Fitting an antibody Fv to a DUF7660 domain

The site on this DUF7660 domain-containing protein from Bacillota posed a problem of mixed chemistry. Aromatic and aliphatic side chains lay among acids and bases, across both helices and loops, so a binder had to cover greasy surface while accommodating the charges beside it.

Target sequence: MKNEDLFELVNKVEDEDDFLDFINELSEDRIKSLQKKSSEDWENDTIEDFFERAHEWGVASKEGLRYYEKPQNPWKRCAQILYMGKIYE

Starting Fv: VH: QVQLVQSGAEVKKPGSSVKVSCKASGGNFRLFAISWVRQAPGQGLEYLGYILVVFEMINYNEKFKGRVTITADKSTSTAYMELSSLRSEDTAVYYCAREAVGRRALGNGLLVWGQGTMVTVSS VL: DVVMTQSPLSLPVTLGQPASISCRSSQSLVDSKGDNYLNWFQQRPGQSPRRLIYKASNRSSGVPDRFSGSGSGTDFTLKISRVEAEDVGVYYCMQGLERQATFGQGTKLEIK

Predicted complex (target, then binder):
Amino acid sequence: MKNEDLFELVNKVEDEDDFLDFINELSEDRIKSLQKKSSEDWENDTIEDFFERAHEWGVASKEGLRYYEKPQNPWKRCAQILYMGKIYE
Amino acid sequence: QVQLVQSGAEVKKPGSSVKVSCKASGGNFRLFAISWVRQAPGQGLEYLGYILVVFEMINYNEKFKGRVTITADKSTSTAYMELSSLRSEDTAVYYCAREAVGRRALGNGLLVWGQGTMVTVSS
Amino acid sequence: DVVMTQSPLSLPVTLGQPASISCRSSQSLVDSKGDNYLNWFQQRPGQSPRRLIYKASNRSSGVPDRFSGSGSGTDFTLKISRVEAEDVGVYYCMQGLERQATFGQGTKLEIK
């Protein structure tokens, strides 16, 4: 059973398979969080908050941000948006 | 509430390297953009570069010709700046400073500063 | 590189009198939304820099209202309406539009 750090995985996403692996690990991380076994806190505790924060950051960063260069790879961009659903506060 | 605490003063010989640490407390370190700025004695401020921690996006001031390396360790909430091939003109106070990428990023600017780390390069 | 030029570099001021510091950039600091990415910092003797003003005219939290910023494009001004003894230090402008931020040379404010 594979338990990779989401921080490492989001930065390694290059294609559809990597993105699907990332989604799977994001789901497993949420399950661990509900069991209080996660190494990293979820800032957004509901499905509604998760999607709201992912959307909010996605919109705010659509043209890039001063320190954030939007990747050309859409799979990596989508993984970043989902990761922000977890951590964006 | 965010605080940046830097490592202590260093004395180095020309040709060696120095690695300055910047430990953050408070806030979500992954969301931080940490910048490094130096100030030679009696001189102004000079920007060295930054790291956006969450996506490991790094940018360096080209003036340093690859001598600067900026990293972050999320497990210890610590950013690092390493300057190699030290010269006497690298004698300066080195600061880390934070800009956040989150909802609380109010503008472009270095809002929270570390206390500074004096690096002295002498033969 | 965006060059930031401050004037004056030395500013002796009588207590209670106004002070004004100019900052000029070699390029416009206006983004596509009309925001001016010009910041002002104060560095008191022996201390780290402190942000006073962001986006040309917005005062940071805890900064007294005697400090104000103005300007747009390439020309910016920091004003102190009534200089107090605690205002002694060096003032820097900084452009934050480009990823590589650049600072002005600094203006040393001293009490006459």

All structures and changes in binding described here came from computation, not from measurement. Antibody residues carry the prefix HC (heavy chain) or LC (light chain) and are numbered sequentially along each chain shown, while unprefixed residues belong to the target. Each design was made from, and compared with, the best one so far, called the working design.

1. With LC A101Y in place, the target was predicted to be engaged about as well as by the starting Fv. The alanine in CDR-L3 had only grazed R66, whereas the tyrosine lay against it and formed a hydrogen bond. The added contact brought no clear benefit, and the swap was not kept.

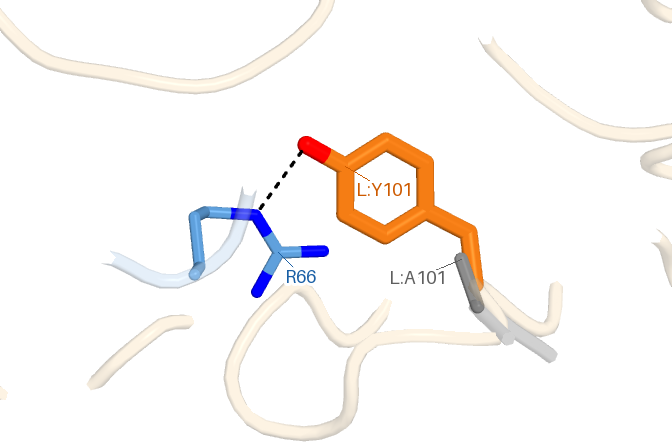
LC A101Y beside target R66, with the old side chain in gray, the new one in orange and the target in blue. Throughout, dashed lines are the polar contacts of just the one model drawn; the discussion ignores those that don't recur across predictions.

2. The model said HC E99V greatly weakened the interface. This CDR-H3 glutamate had rested against Y67 and hydrogen-bonded to it. Valine is shorter and its side chain cannot make that bond, a plausible cause, although the variant could not be placed reliably on the target. The glutamate stayed.

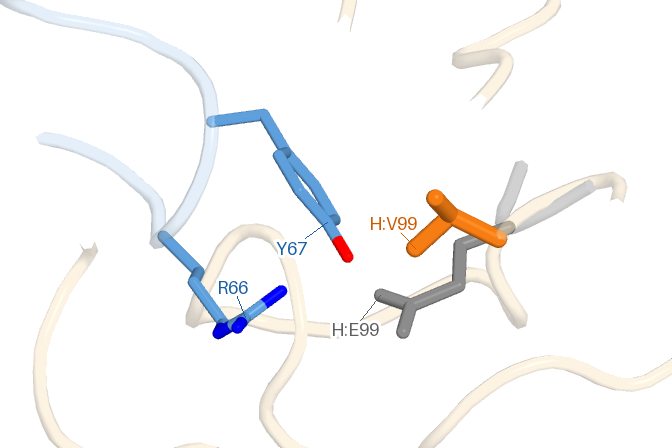
HC E99V laid onto the earlier design's pose, with target R66 and Y67.

3. Under HC F55D + LC G96Q, the predicted interface became far weaker. The CDR-H2 phenylalanine had nestled among V10, W57, Y68, Q80 and M84, and the CDR-L3 glycine had bonded to R66 through its backbone. Aspartate would seem poorly suited to that largely hydrophobic pocket, but no trustworthy pose emerged and neither swap was tested alone. Both were dropped.

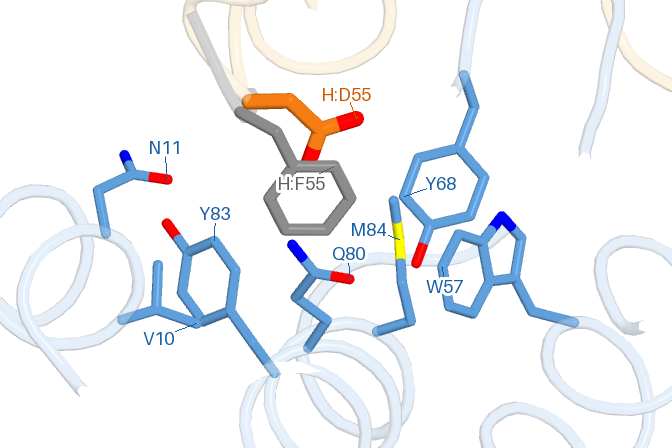
HC F55D laid onto the earlier design's pose, among target V10, W57, Y68, Q80 and M84.

4. With HC L31F, modelled engagement was worse than in the working design. The CDR-H1 leucine had touched M84, I87 and E89. Phenylalanine lost E89, perhaps because a rigid ring fitted this surface less well. New contacts from LC R99 to E69 and the L65 backbone did not compensate, so leucine remained.

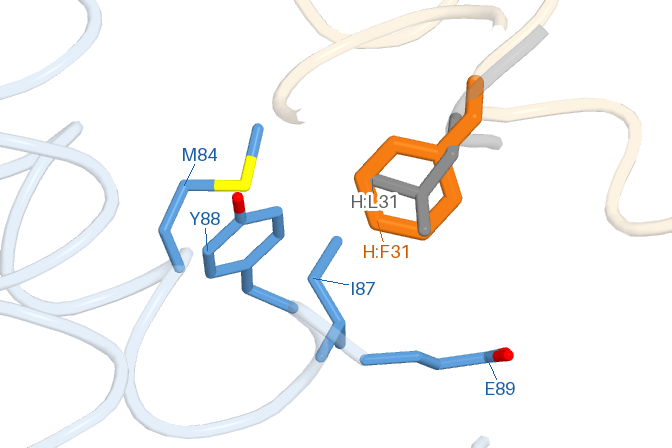
HC L31F beside target M84, I87, Y88 and E89.

5. The model indicated that HC R103Y left the interface about as strong as before. The CDR-H3 arginine had formed a salt bridge with target E56 and touched Y88, E89 and the like-charged R53. Tyrosine instead hydrogen-bonded to target E56 and leaned on A60. Relief from repulsion may have offset the lost salt bridge, and the working design was unchanged.

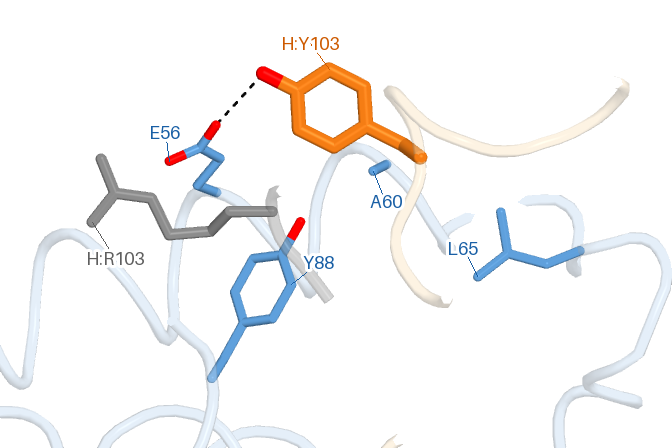
HC R103Y with the old binder laid onto the new pose, near target E56, A60, L65 and Y88.

6. Under HC G102T, the computed interface became far stronger. The CDR-H3 glycine had scarcely reached Y88, while threonine settled against E89. Elsewhere, HC Y47 gained a hydrogen bond to R66, HC Y50 bonded to that residue's backbone, and HC V101 met W57. In exchange, LC G96 lost its bond to R66, and packing lapsed between HC V54 and M84 and between HC R103 and target E56. Threonine restricts a backbone more than glycine does, so it may have steadied the loop in a better seating. This became the working design.

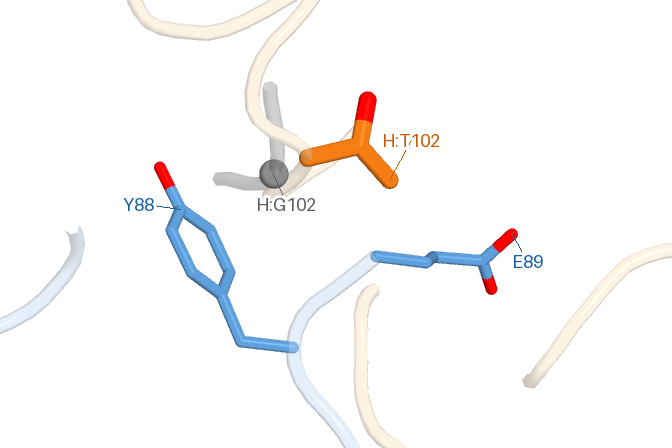
HC G102T beside target Y88 and E89.

7. With HC I58T added, the target was predicted to be engaged better. Neither residue at this CDR-H2 position made lasting contact with the target, and elsewhere HC R30 stopped packing against E40, as did HC M57 against E69. The contacts did not explain the gain, but the swap was carried forward.

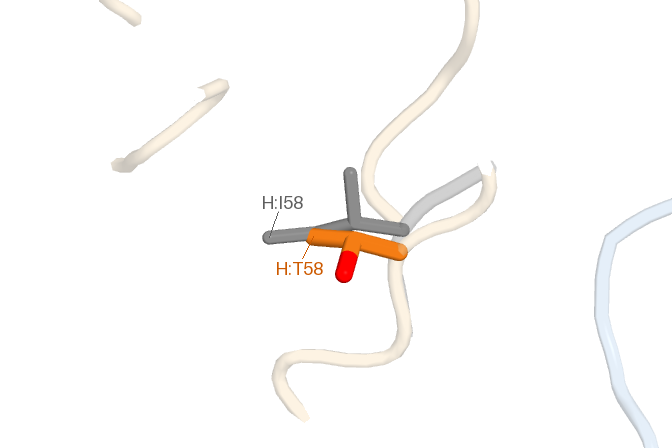
HC I58T, with no target residue close enough to be drawn.

8. According to the model, HC R30L + HC V101K weakened the interface severely. In CDR-H1, leucine kept the arginine's contacts with F7 and I87 but lost its hydrogen bond to Y83 and salt bridge to E40. In CDR-H3, lysine paired with E89, giving up the valine's packing against W57 and Y67. The salt bridge from HC R103 to target E56 also disappeared. Either swap could have been responsible, and neither was kept.

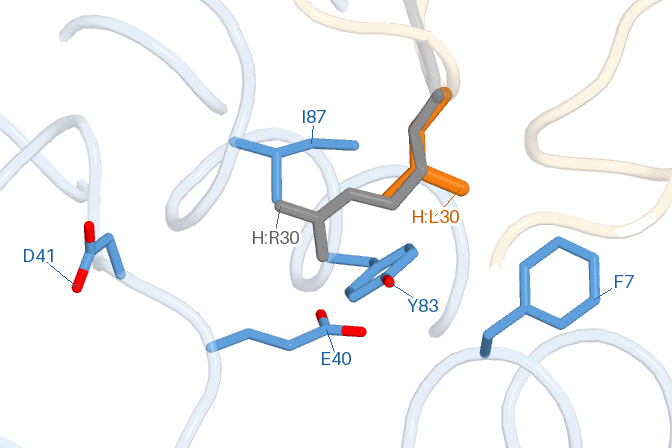
HC R30L among target F7, E40, D41, Y83 and I87.

9. Under HC E99M, the interface was expected to become much weaker. In the working design, the glutamate now formed a salt bridge with R66 while resting on Y67. Methionine, like valine earlier, gave no dependable pose and was rejected. Since it has ample length, the missing carboxylate seemed the likelier problem.

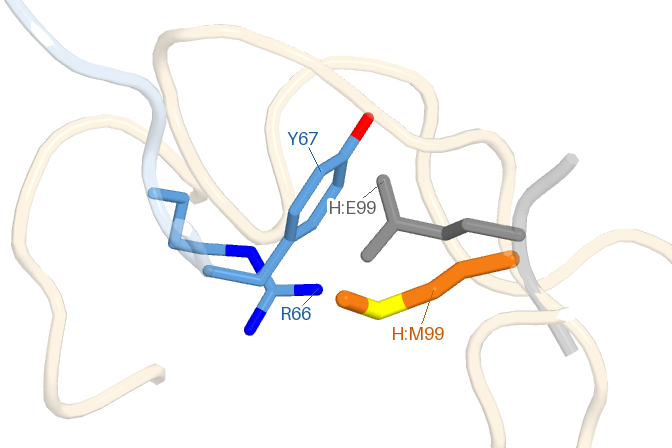
HC E99M laid onto the earlier design's pose, with target R66 and Y67.

10. With HC V54T in place, predicted engagement was worse. Threonine has nearly the shape of valine and preserved this CDR-H2 contact with Y83, but the hydrogen bond from its backbone to N11 was lost. A hydroxyl in mostly nonpolar surroundings may have nudged the loop out of position. Valine was retained.

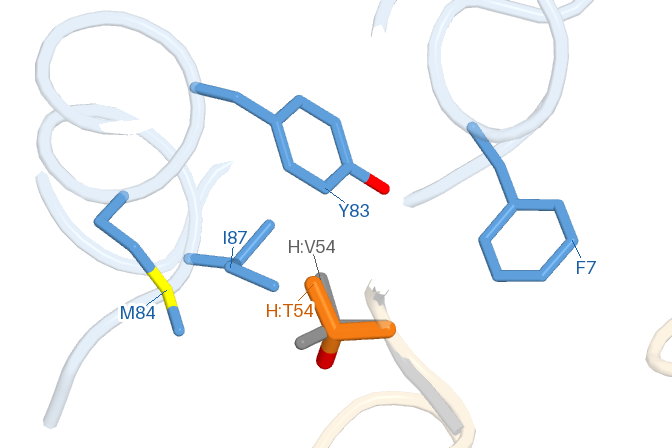
HC V54T near target F7, Y83, M84 and I87.

11. The model said HC E56L + HC L111D strengthened the interface. The CDR-H2 glutamate had lain against F7, and leucine did the same, offering the ring a nonpolar partner. HC position 111, in CDR-H3, had no persistent target contact before or after, while HC R103 regained its packing against target E56. A better match to F7 was plausible, but the credit could not be divided. Both swaps entered the working design.

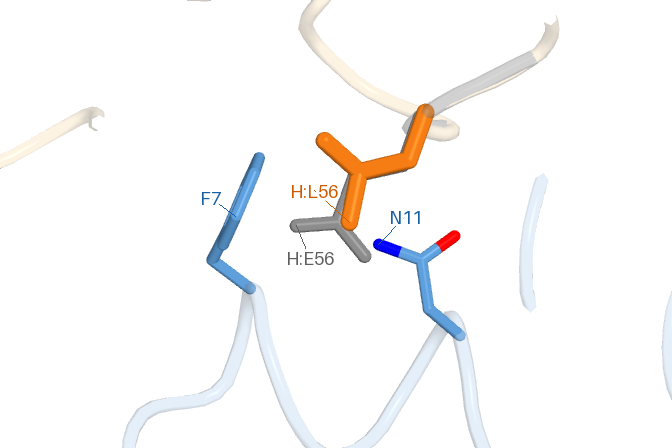
HC E56L beside target F7 and N11.

12. Under HC R30N, the modelled interface became weaker. Arginine had reached F7, I87, E40 and Y83, whereas asparagine touched only F7. It was probably too short to pack against I87 and hydrogen-bond to Y83, and the swap was set aside.

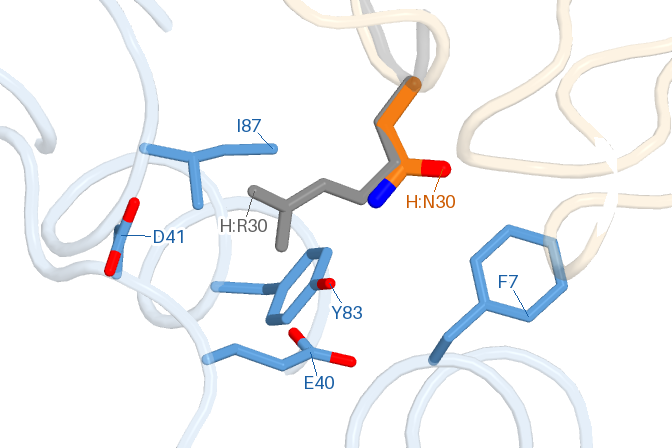
HC R30N among target F7, E40, D41, Y83 and I87.

13. With HC Y50L, the target was predicted to be engaged about as well as by the working design. Leucine still met Y67 from CDR-H2 but could not make the tyrosine's hydrogen bond to the R66 backbone, and HC Y47 and LC R99 also lost bonds to R66. HC N59 took over the backbone bond and HC M57 reached E69, which may have compensated. Tyrosine stayed.

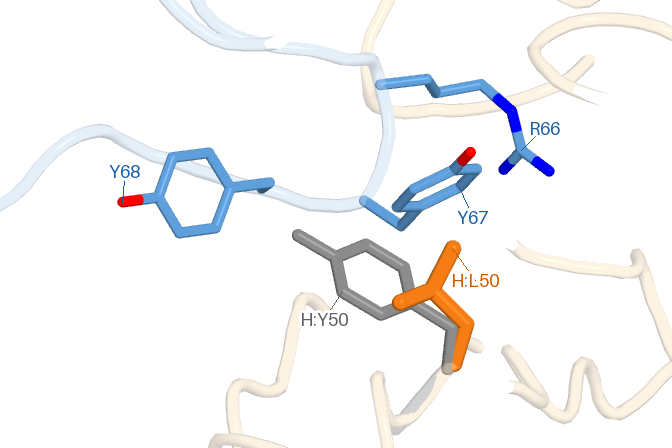
HC Y50L beside target R66, Y67 and Y68.

14. In the model, HC M57E left the strength of the interface essentially intact. Glutamate kept the methionine's contact between CDR-H2 and Y68, and it also touched E69 and hydrogen-bonded to its backbone. That brought two negative charges together, possibly cancelling the benefit. The swap was not adopted.

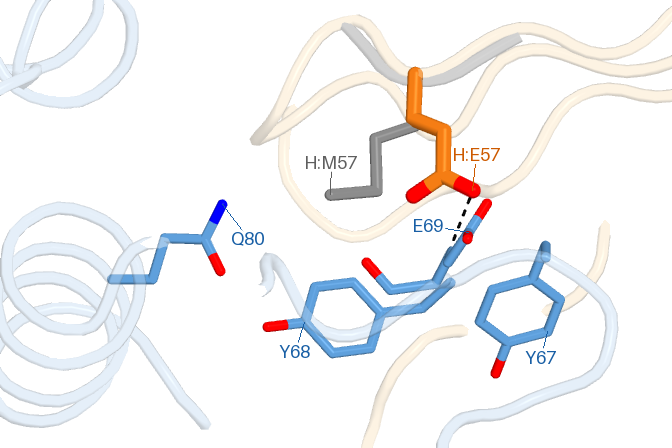
HC M57E near target Y67, Y68, E69 and Q80.

15. Under HC A33R, the computed interface became far weaker. Both alanine and arginine touched Y67 from CDR-H1, but with arginine present, HC E99 lost its salt bridge to R66 and its contact with Y67, and HC Y47 lost its bond to R66. The large cation apparently disrupted this network, and new R66 contacts from LC L97 and LC R99 did not make up for it. Alanine remained.

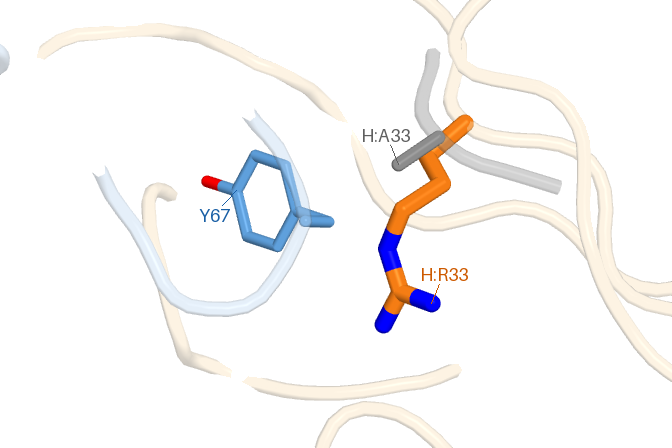
HC A33R beside target Y67.

16. With HC R30E in place, predicted engagement roughly matched that of the working design. Glutamate preserved the packing against F7 and I87 and the hydrogen bond to Y83. It gave up the E40 salt bridge, and its like-charged neighbour was now E40 instead of K86. Since reversing the charge was tolerated and asparagine was not, reaching Y83 and I87 seemed to matter more than the sign of the charge. Arginine was kept.

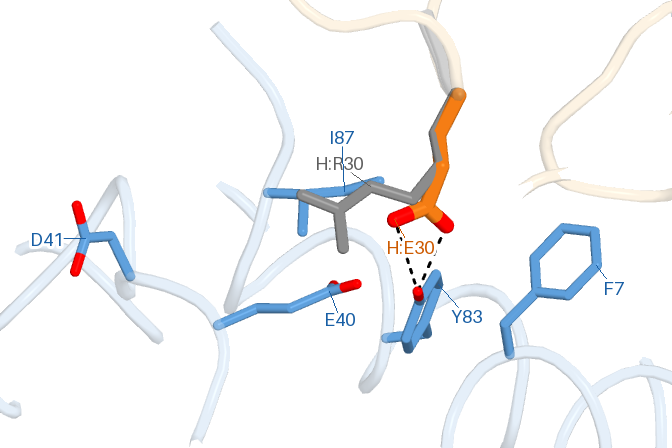
HC R30E among target F7, E40, D41, Y83 and I87.

17. The model found that HC L56G + HC M57E weakened the interface. Glycine gave up the leucine's contact with F7 and merely brushed N11, while glutamate again touched Y68 and bonded to the E69 backbone. Because HC M57E alone had made little difference, uncovering F7 was the likelier cause. Neither swap was kept.

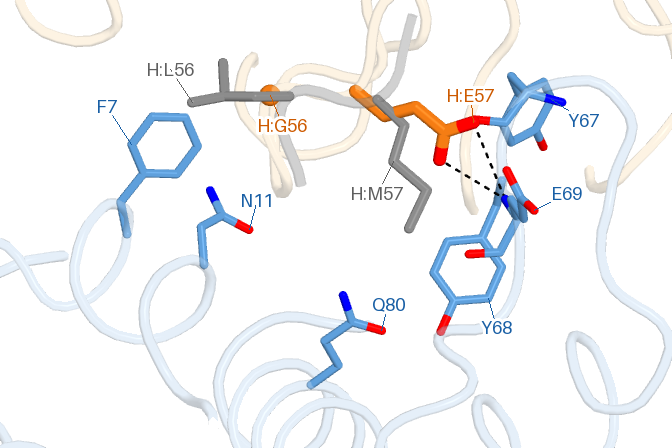
HC L56G + HC M57E near target F7, N11, Y67, Y68, E69 and Q80.

The best design of the series was design 11, which carried HC G102T + HC I58T + HC E56L + HC L111D and was predicted to bind far better than the start.

Final Fv: VH: QVQLVQSGAEVKKPGSSVKVSCKASGGNFRLFAISWVRQAPGQGLEYLGYILVVFLMTNYNEKFKGRVTITADKSTSTAYMELSSLRSEDTAVYYCAREAVTRRALGNGLDVWGQGTMVTVSS VL: DVVMTQSPLSLPVTLGQPASISCRSSQSLVDSKGDNYLNWFQQRPGQSPRRLIYKASNRSSGVPDRFSGSGSGTDFTLKISRVEAEDVGVYYCMQGLERQATFGQGTKLEIK

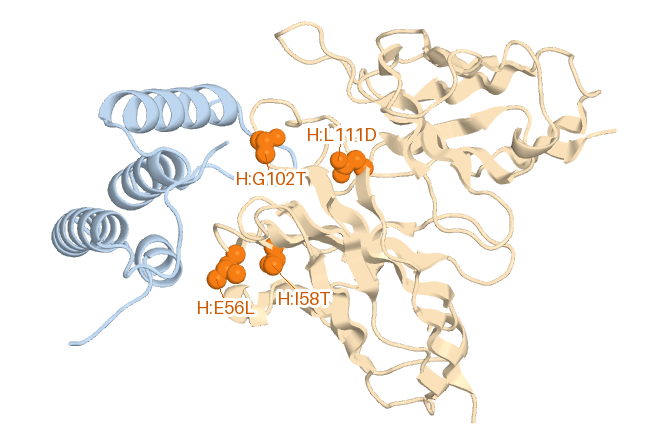
The whole final complex, with the target in pale blue, the binder in pale orange and the side chains that differ from the start as orange spheres.

The predictions favored a binder whose heavy chain covered the target's hydrophobic surface with nonpolar side chains. HC F55 sat among W57, Y68, Q80 and M84, with HC L31 on M84 and I87, HC V54 on Y83, HC L56 on F7 and HC V101 on W57 and Y67. At R66 and Y67, they favored the carboxylate of HC E99 together with the small HC A33. Threonine was preferred to glycine at HC 102, beside E89, and to isoleucine at HC 58, for reasons the contacts did not reveal. HC 30 did best with a polar side chain long enough to reach Y83 and I87, of either charge, while HC 50, HC 57, HC 103 and LC 101 each tolerated the one alternative tried.

The predictions argued against a nonpolar residue at HC 99, a bulky cation at HC 33, a phenyl ring at HC 31 and a hydroxyl at HC 54. Less certainly, because those swaps came in pairs, they also argued against charge at HC 55 or HC 101 and against removing the side chain at HC 56.